Substitutions at the Interface of a Minibinder for a Pentapeptide Repeat Protein

The surface covered by the binder lies near the end of a pentapeptide repeat-containing protein from Nostocales, where greasy side chains recur at regular intervals among small and polar ones.

Target sequence: MANPEHLAILRKGVKVWGKLRDENPDIRPDLRLANLSVADLNEANLNEANLNEADLSGANLINANLINANLSGANLINANLFGADLSGANLSGANLINAN

The binder is a minibinder of 82 residues.

Starting design: DSSGRLKIYISVTQVSPDRVEVYMQKGSVTPEQAERYYAFVEAVREAVEDQGYELVERFSEEEPEGDRITPSDRLILRRRPQ

Structure prediction before any mutation:
Amino acid sequence: MANPEHLAILRKGVKVWGKLRDENPDIRPDLRLANLSVADLNEANLNEANLNEADLSGANLINANLINANLSGANLINANLFGADLSGANLSGANLINAN
Amino acid sequence: DSSGRLKIYISVTQVSPDRVEVYMQKGSVTPEQAERYYAFVEAVREAVEDQGYELVERFSEEEPEGDRITPSDRLILRRRPQ
Repeated sequence: MANPEHLAILRKGVKVWGKLRDENPDIRPDLRLANLSVADLNEANLNEANLNEADLSGANLINANLINANLSGANLINANLFGADLSGANLSGANLINAN
Repeated sequence: DSSGRLKIYISVTQVSPDRVEVYMQKGSVTPEQAERYYAFVEAVREAVEDQGYELVERFSEEEPEGDRITPSDRLILRRRPQ
């Protein structure tokens, strides 16, 4: 279950989310099982985020920072990953069909 | 990128119910840095295989640029028989 405060701030937009990350660099985002289907996460700082089993189907992740993110079991069907940094990310069990 | 971090292009396309094609590419890296990219190619292959496909063909290229390379991979996977 996602941390509802993290999810709410992320849903306010990636600029607001980025400010939270900049001001709180030790926060580990908890977005497990989050419904982020078709979310606009362009350039989002999701470094080290826990996205285990999150629904990211159709999400815009263009140029997102997903370094060391836990994407295990995540639904990435139709997600746009162009330019995303997935270095060190856990993709075990993720569904990447039609991601691009 | 001036930080030395290079982005991975990834495309996973279901071209028919029985066939998935994966394309991956990373920008210019040293051969040692490419090892992380290849580990990611393996992670993507495993994720697609977990969805019921098996790898039938892989095309790998390393475009040279001095002492660095630009690796790319294209994978063809077909749905497993039941």

On the target, leucines recur every fifth residue along the site (L81, L86, L91, L96), with F82 and I97 adding further greasy area. Around them lie small or polar residues, among them N63, G83, D85, G93 and N95, and many backbone groups are open to hydrogen bonding. The site ends in a short strand, N98 to N100. In the starting design, the binder's strand 1 ran beside this strand, where the backbone of V12 hydrogen-bonded with N98 and A99. The binder's helix 1 lay over the leucines, with F40 on L86 and L91 and V44 on L96.

Everything reported here, structures and outcomes alike, was computed from a structural model rather than measured, so the effects are likely but unverified. Each mutant was compared with the running best, which at first was the starting design.

The first mutant carried R5H and Q14D. After these mutations, the binder was predicted to bind more loosely, and the starting design was kept. Q14, in strand 1, had rested on target I97 while its backbone hydrogen-bonded to N98; R5, in a loop, had only light contact with I67 and D85. Neither new side chain could be placed reliably. Aspartate is charged and probably suited greasy I97 poorly, but the two mutations were not separated.

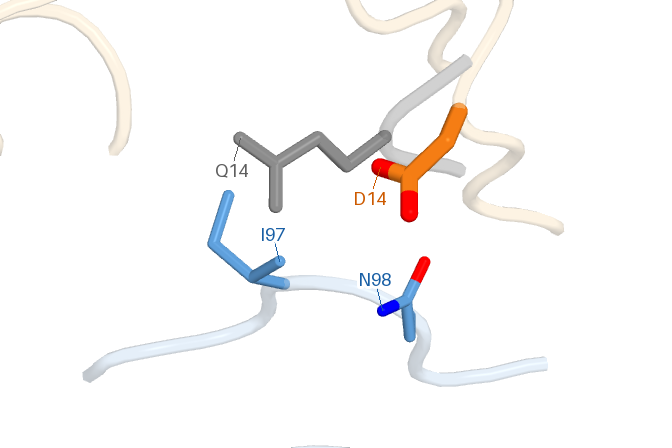
Q14D laid onto the earlier design's pose, with the old side chain in gray, the new one in orange, and target residues I97 and N98 in blue. Here and below, any dashes link polar atoms that lie close in one sampled model; some don't hold up in repeat predictions, and the text doesn't count them.

The next mutant combined K7S, V12L and R36Y. The binder bearing them was predicted to underperform the running best, which did not change. K7 had hydrogen-bonded to target N63 and lain against G83, V12 had covered L96 and I97, and R36 had grazed S87 from helix 1. The new contacts could not be modelled with confidence. Serine is much shorter than lysine and may not have reached N63, though any of the three could have been responsible.

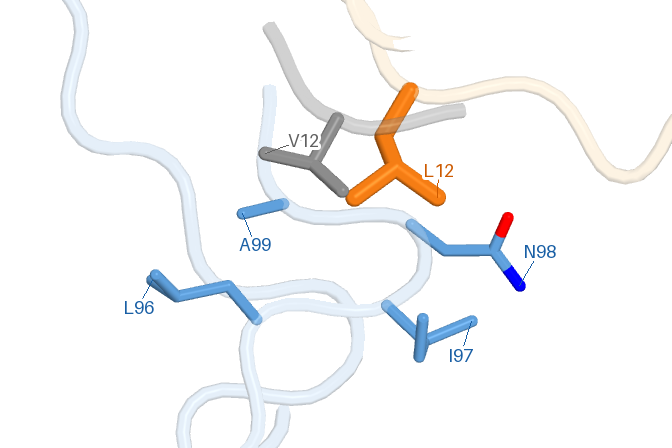
V12L beside target residues L96, I97, N98 and A99.

Position 12 was changed again in V12Y, joined by Y53R. This variant was predicted to lose affinity for the target, and the running best stood. Y53, in strand 3, had made only slight contact with I97, whereas V12 sat directly on L96 and I97. The mutant's interface was again unclear. Tyrosine, like leucine before it, is larger than valine and may have fitted poorly, but both came with other mutations.

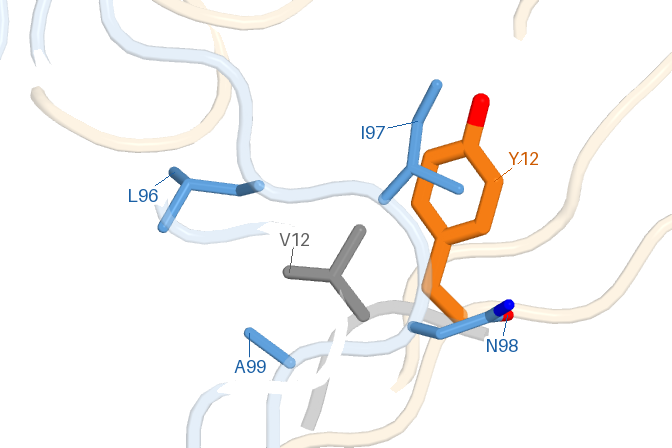
V12Y beside target residues L96, I97, N98 and A99.

With S3E, V48L and Q51N introduced together, looser binding was predicted, and the mutant was set aside. Q51, in helix 1, had hydrogen-bonded to target N95 and packed against it. V48 had touched I97 lightly, and S3 had no lasting contact. No dependable picture of the new contacts emerged. Asparagine keeps glutamine's amide on a shorter side chain, so it may have lost its reach to N95; the other two mutations leave this uncertain.

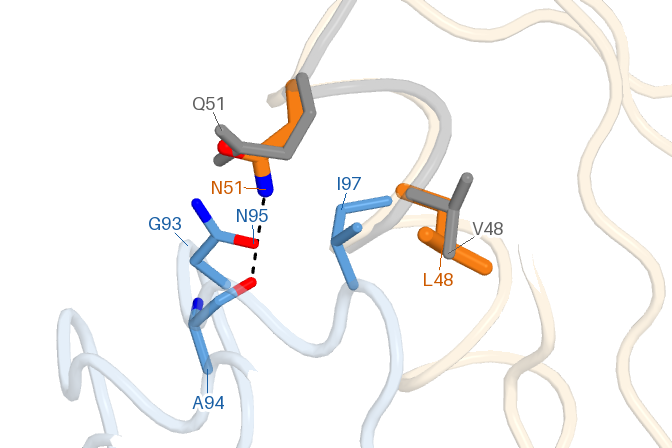
Q51N and V48L beside target residues G93, A94, N95 and I97.

F40T was tested alone. After it, the binder was predicted to bind more tightly, and F40T was carried forward. The contacts do not fully explain this: phenylalanine had covered L86 and L91, while threonine only brushed L86 and S87, and K7 lost its packing on G83. In partial return, the backbone of L6 gained a hydrogen bond to D85. Perhaps the large ring had been a poor fit for this spot.

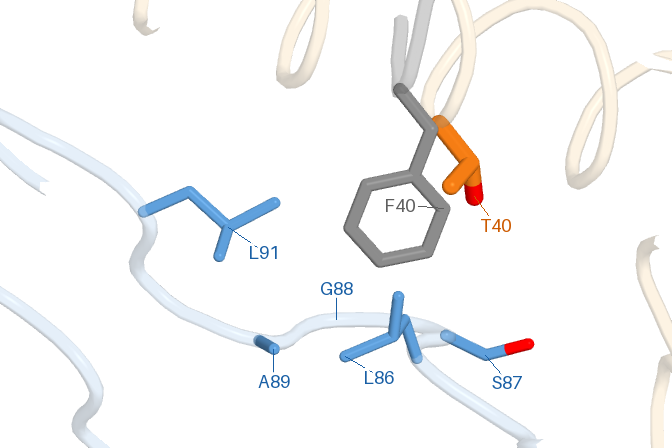
F40T beside target residues L86, S87, G88, A89 and L91.

I10F and V20L came next, both in strands. The binder bearing them was predicted to fall far short of the running best, which was retained. I10 had made light contact with L86, A99 and N100, and V20 had packed on I97. Neither replacement settled into a trustworthy position. Phenylalanine's bulk may have been too much beside the target's final strand, though V20L could have contributed.

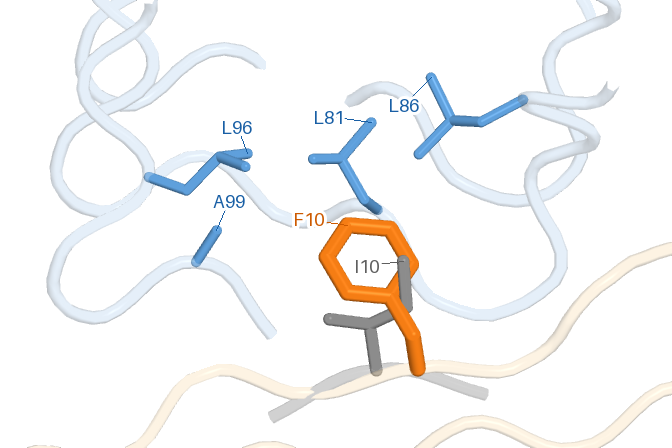
I10F beside target residues L81, L86, L96 and A99.

The mutant with I8L, I10L and R36E was predicted to gain affinity for the target, and it became the running best. L10 now packed on L81, a greasy side chain against a greasy neighbor. The backbone of residue 8 paired with that of G83, and E36 lightly touched S87, which R36 had not been doing in the running best. K7 again lay against G83 and A43 met L91, while L6 lost its hydrogen bond to D85. The gain belongs to the set, not to any one member.

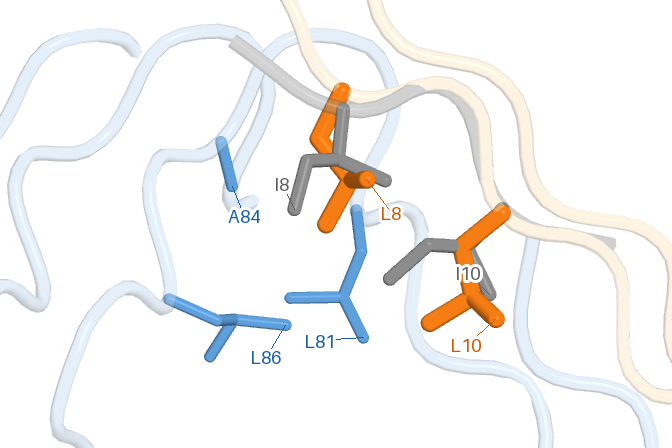
I8L and I10L beside target residues L81, A84 and L86.

Q51W was then made alone. With it in place, looser binding was predicted, and Q51 stayed. The glutamine side chain had hydrogen-bonded to N95 and to the backbone of G93 and A94. Tryptophan kept the backbone bonds and packed on A94 as well as N95, but lost the bond to the N95 side chain. Extra aromatic surface probably did not repay that lost polar contact.

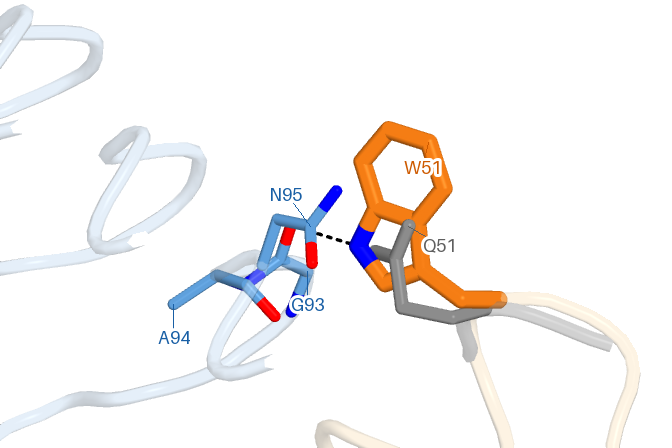
Q51W beside target residues G93, A94 and N95.

L10K was also a single mutation. After it, the binder was predicted to bind less tightly, and L10 was retained. Lysine actually made more contacts than leucine: it packed on L81, L86 and N100 and hydrogen-bonded to the backbone of N100. A likely reason is the cost of holding a positive charge against the greasy L81 and L86.

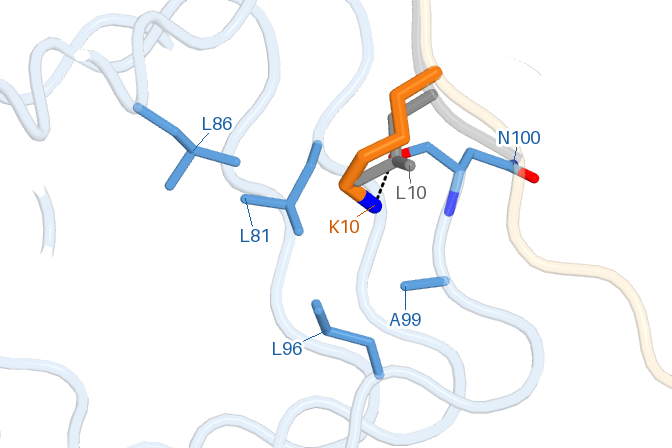
L10K beside target residues L81, L86, L96, A99 and N100.

The same position was changed to methionine in L10M. The binder bearing it was predicted to perform about as well as the running best, and the leucine design was kept. Both side chains packed on L81. They are similar in size and both uncharged and greasy, which probably explains the near tie.

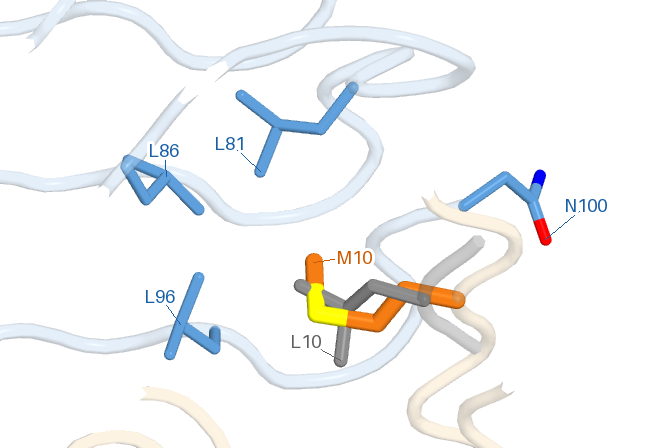
L10M beside target residues L81, L86, L96 and N100.

L8F and A47M formed the next pair. This variant was predicted to lose a great deal of affinity, and neither mutation was kept. Residue 8 had paired through its backbone with G83, and A47, in helix 1, had packed on L91. The mutant's contacts could not be assigned. Both new side chains are larger than the old and may have crowded the interface, but the pair does not show which did more harm.

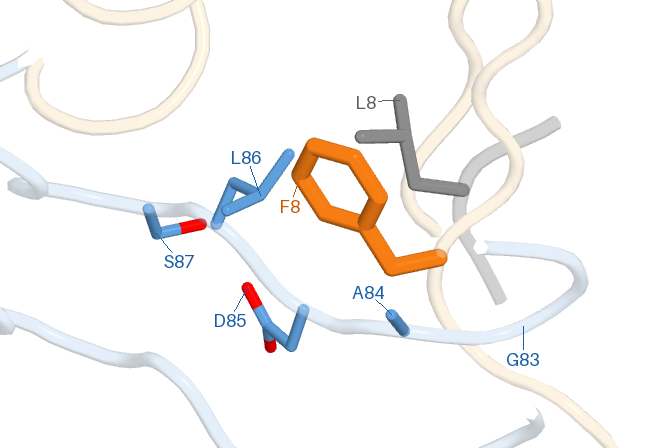
L8F beside target residues G83, A84, D85, L86 and S87.

With K26P and T40V introduced, much tighter binding was predicted, and both were carried forward. V40 packed on L86, which T40 had only brushed; valine is close to threonine in size but greasier, a probable advantage there. P26 gave up lysine's faint contacts with D85 and S87. Elsewhere, the R5 side chain hydrogen-bonded to the backbone of A64 and packed on N65, and the backbone of L6 bonded to D85 again. The two mutations were not tested apart.

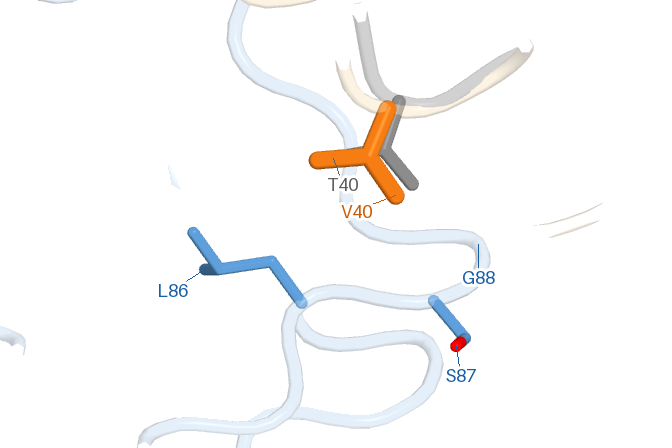
T40V beside target residues L86, S87 and G88.

The following mutant joined L6Q, Y9F and D50L. After these mutations, the binder was predicted to bind far more loosely, and the running best was unchanged. F9 still packed on F82, as Y9 had. Q6 lost the backbone bond to D85, and L50 kept only light contact with S92 and G93, where the D50 side chain had hydrogen-bonded to the backbone of G93. R5 lost its contacts with A64 and N65, and Q14 its packing on I97. Leucine cannot replace aspartate's hydrogen bond, which may be part of the loss.

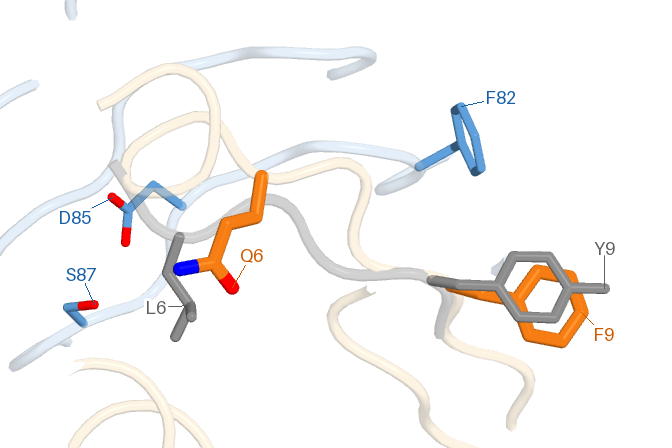
L6Q and Y9F beside target residues F82, D85 and S87.

A47L was made by itself. The binder bearing it was predicted to do far worse than the running best, so A47 remained. Alanine had rested lightly near L91, A94 and L96. Leucine could not be placed with confidence, probably because this part of the helix lies too close to the target for a larger side chain.

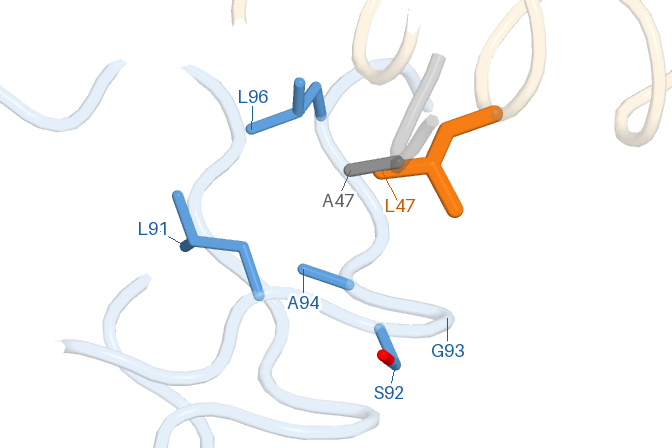
A47L beside target residues L91, S92, G93, A94 and L96.

Y23F, Q25L and E36R were introduced together. This variant was predicted to gain affinity, and all three were carried forward, returning position 36 to its original arginine. The contacts do not explain the result: residues 23 and 25, in strand 2, did not touch the target before or after, and both E36 and R36 only grazed S87.

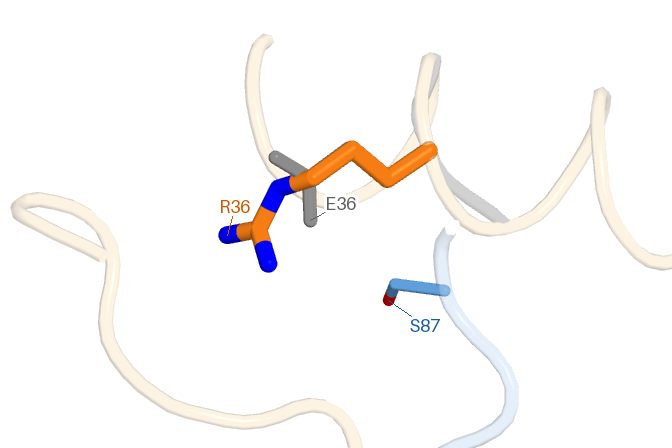
E36R beside target residue S87.

L6F was a single loop mutation. With it, looser binding was predicted, and L6 was kept. The phenylalanine only skimmed A84, D85 and S87, and the backbone bond from residue 6 to D85 disappeared. R36 now packed on S87, but this apparently did not make up for the lost hydrogen bond.

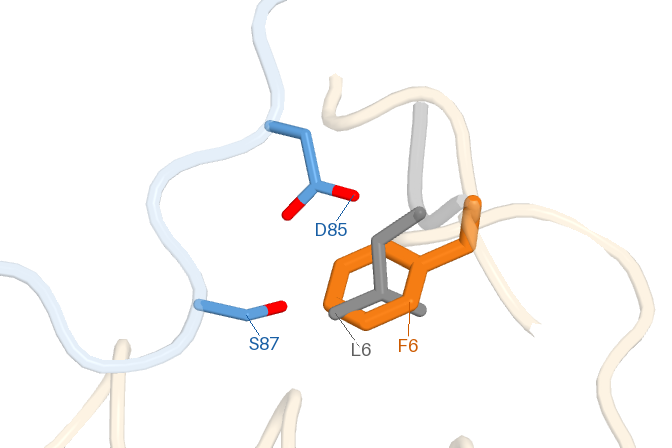
L6F beside target residues D85 and S87.

Y9L and Q51Y were tried together. After them, the binder was predicted to bind less tightly, and neither was carried forward. L9 still packed on F82. Y51 hydrogen-bonded to the backbone of G93 and packed on G93, A94 and N95, but lost glutamine's bonds to A94 and N95, a plausible source of the loss. Q14 also lost its packing on I97, and the pair was not separated.

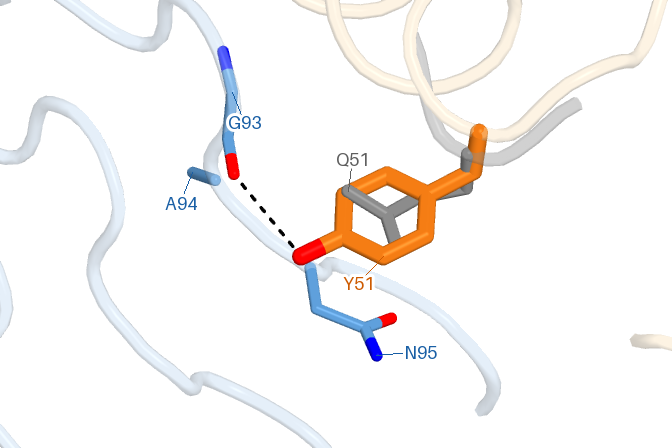
Q51Y beside target residues G93, A94 and N95.

The best design overall was therefore the one completed by Y23F, Q25L and E36R. It was predicted to bind far better than the starting design, from which it differs by I8L, I10L, Y23F, Q25L, K26P and F40V.

Final design: DSSGRLKLYLSVTQVSPDRVEVFMLPGSVTPEQAERYYAVVEAVREAVEDQGYELVERFSEEEPEGDRITPSDRLILRRRPQ

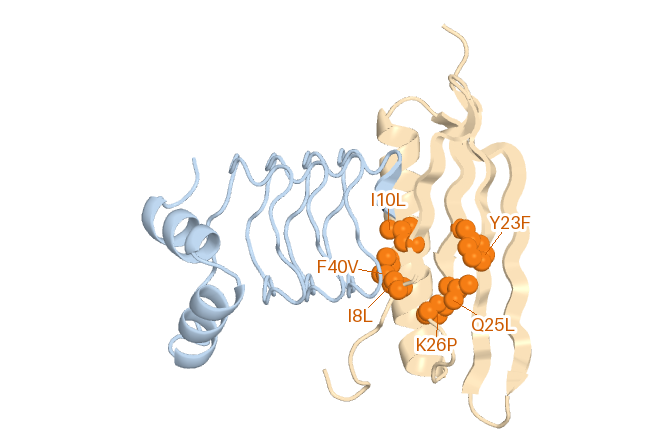
The whole final complex, with the target in pale blue, the binder in pale orange, and the side chains that differ from the start as orange spheres.

What this target wants, as far as the predictions show, is a close-fitting greasy strand and helix with polar groups at chosen points. Along strand 1, they favor an uncharged, flexible side chain at position 10, where leucine and methionine were nearly equal on L81 and lysine was worse. They also favor valine at 12, over L96 and I97, and glutamine at 14, though the alternatives there were tested only in combinations. Y9 covers F82, but leucine and phenylalanine did so too, so its own worth is unresolved.

On helix 1, position 40 favors something smaller than phenylalanine; valine, which packs on L86, came with the largest predicted gain, shared with K26P. Position 47 should stay small, since leucine alone was strongly disfavored. In the predictions, Q51 suits N95 and the nearby backbone better than tryptophan did, and probably better than tyrosine or asparagine. D50, bonded to the backbone of G93, seems worth keeping, on less certain evidence.

In the loop, L6 is favored over phenylalanine, apparently because its backbone can bond to D85. R5 suits the same region: in the final model it forms a salt bridge with D85 and hydrogen bonds to the backbone of N63 and A64. The predictions advise against added bulk where helix or strand lies close to the target, charge against the leucines, and the loss of polar side chains that serve N95 or G93. They also caution that a mutation can add contacts and still be predicted to bind less tightly, as L10K was.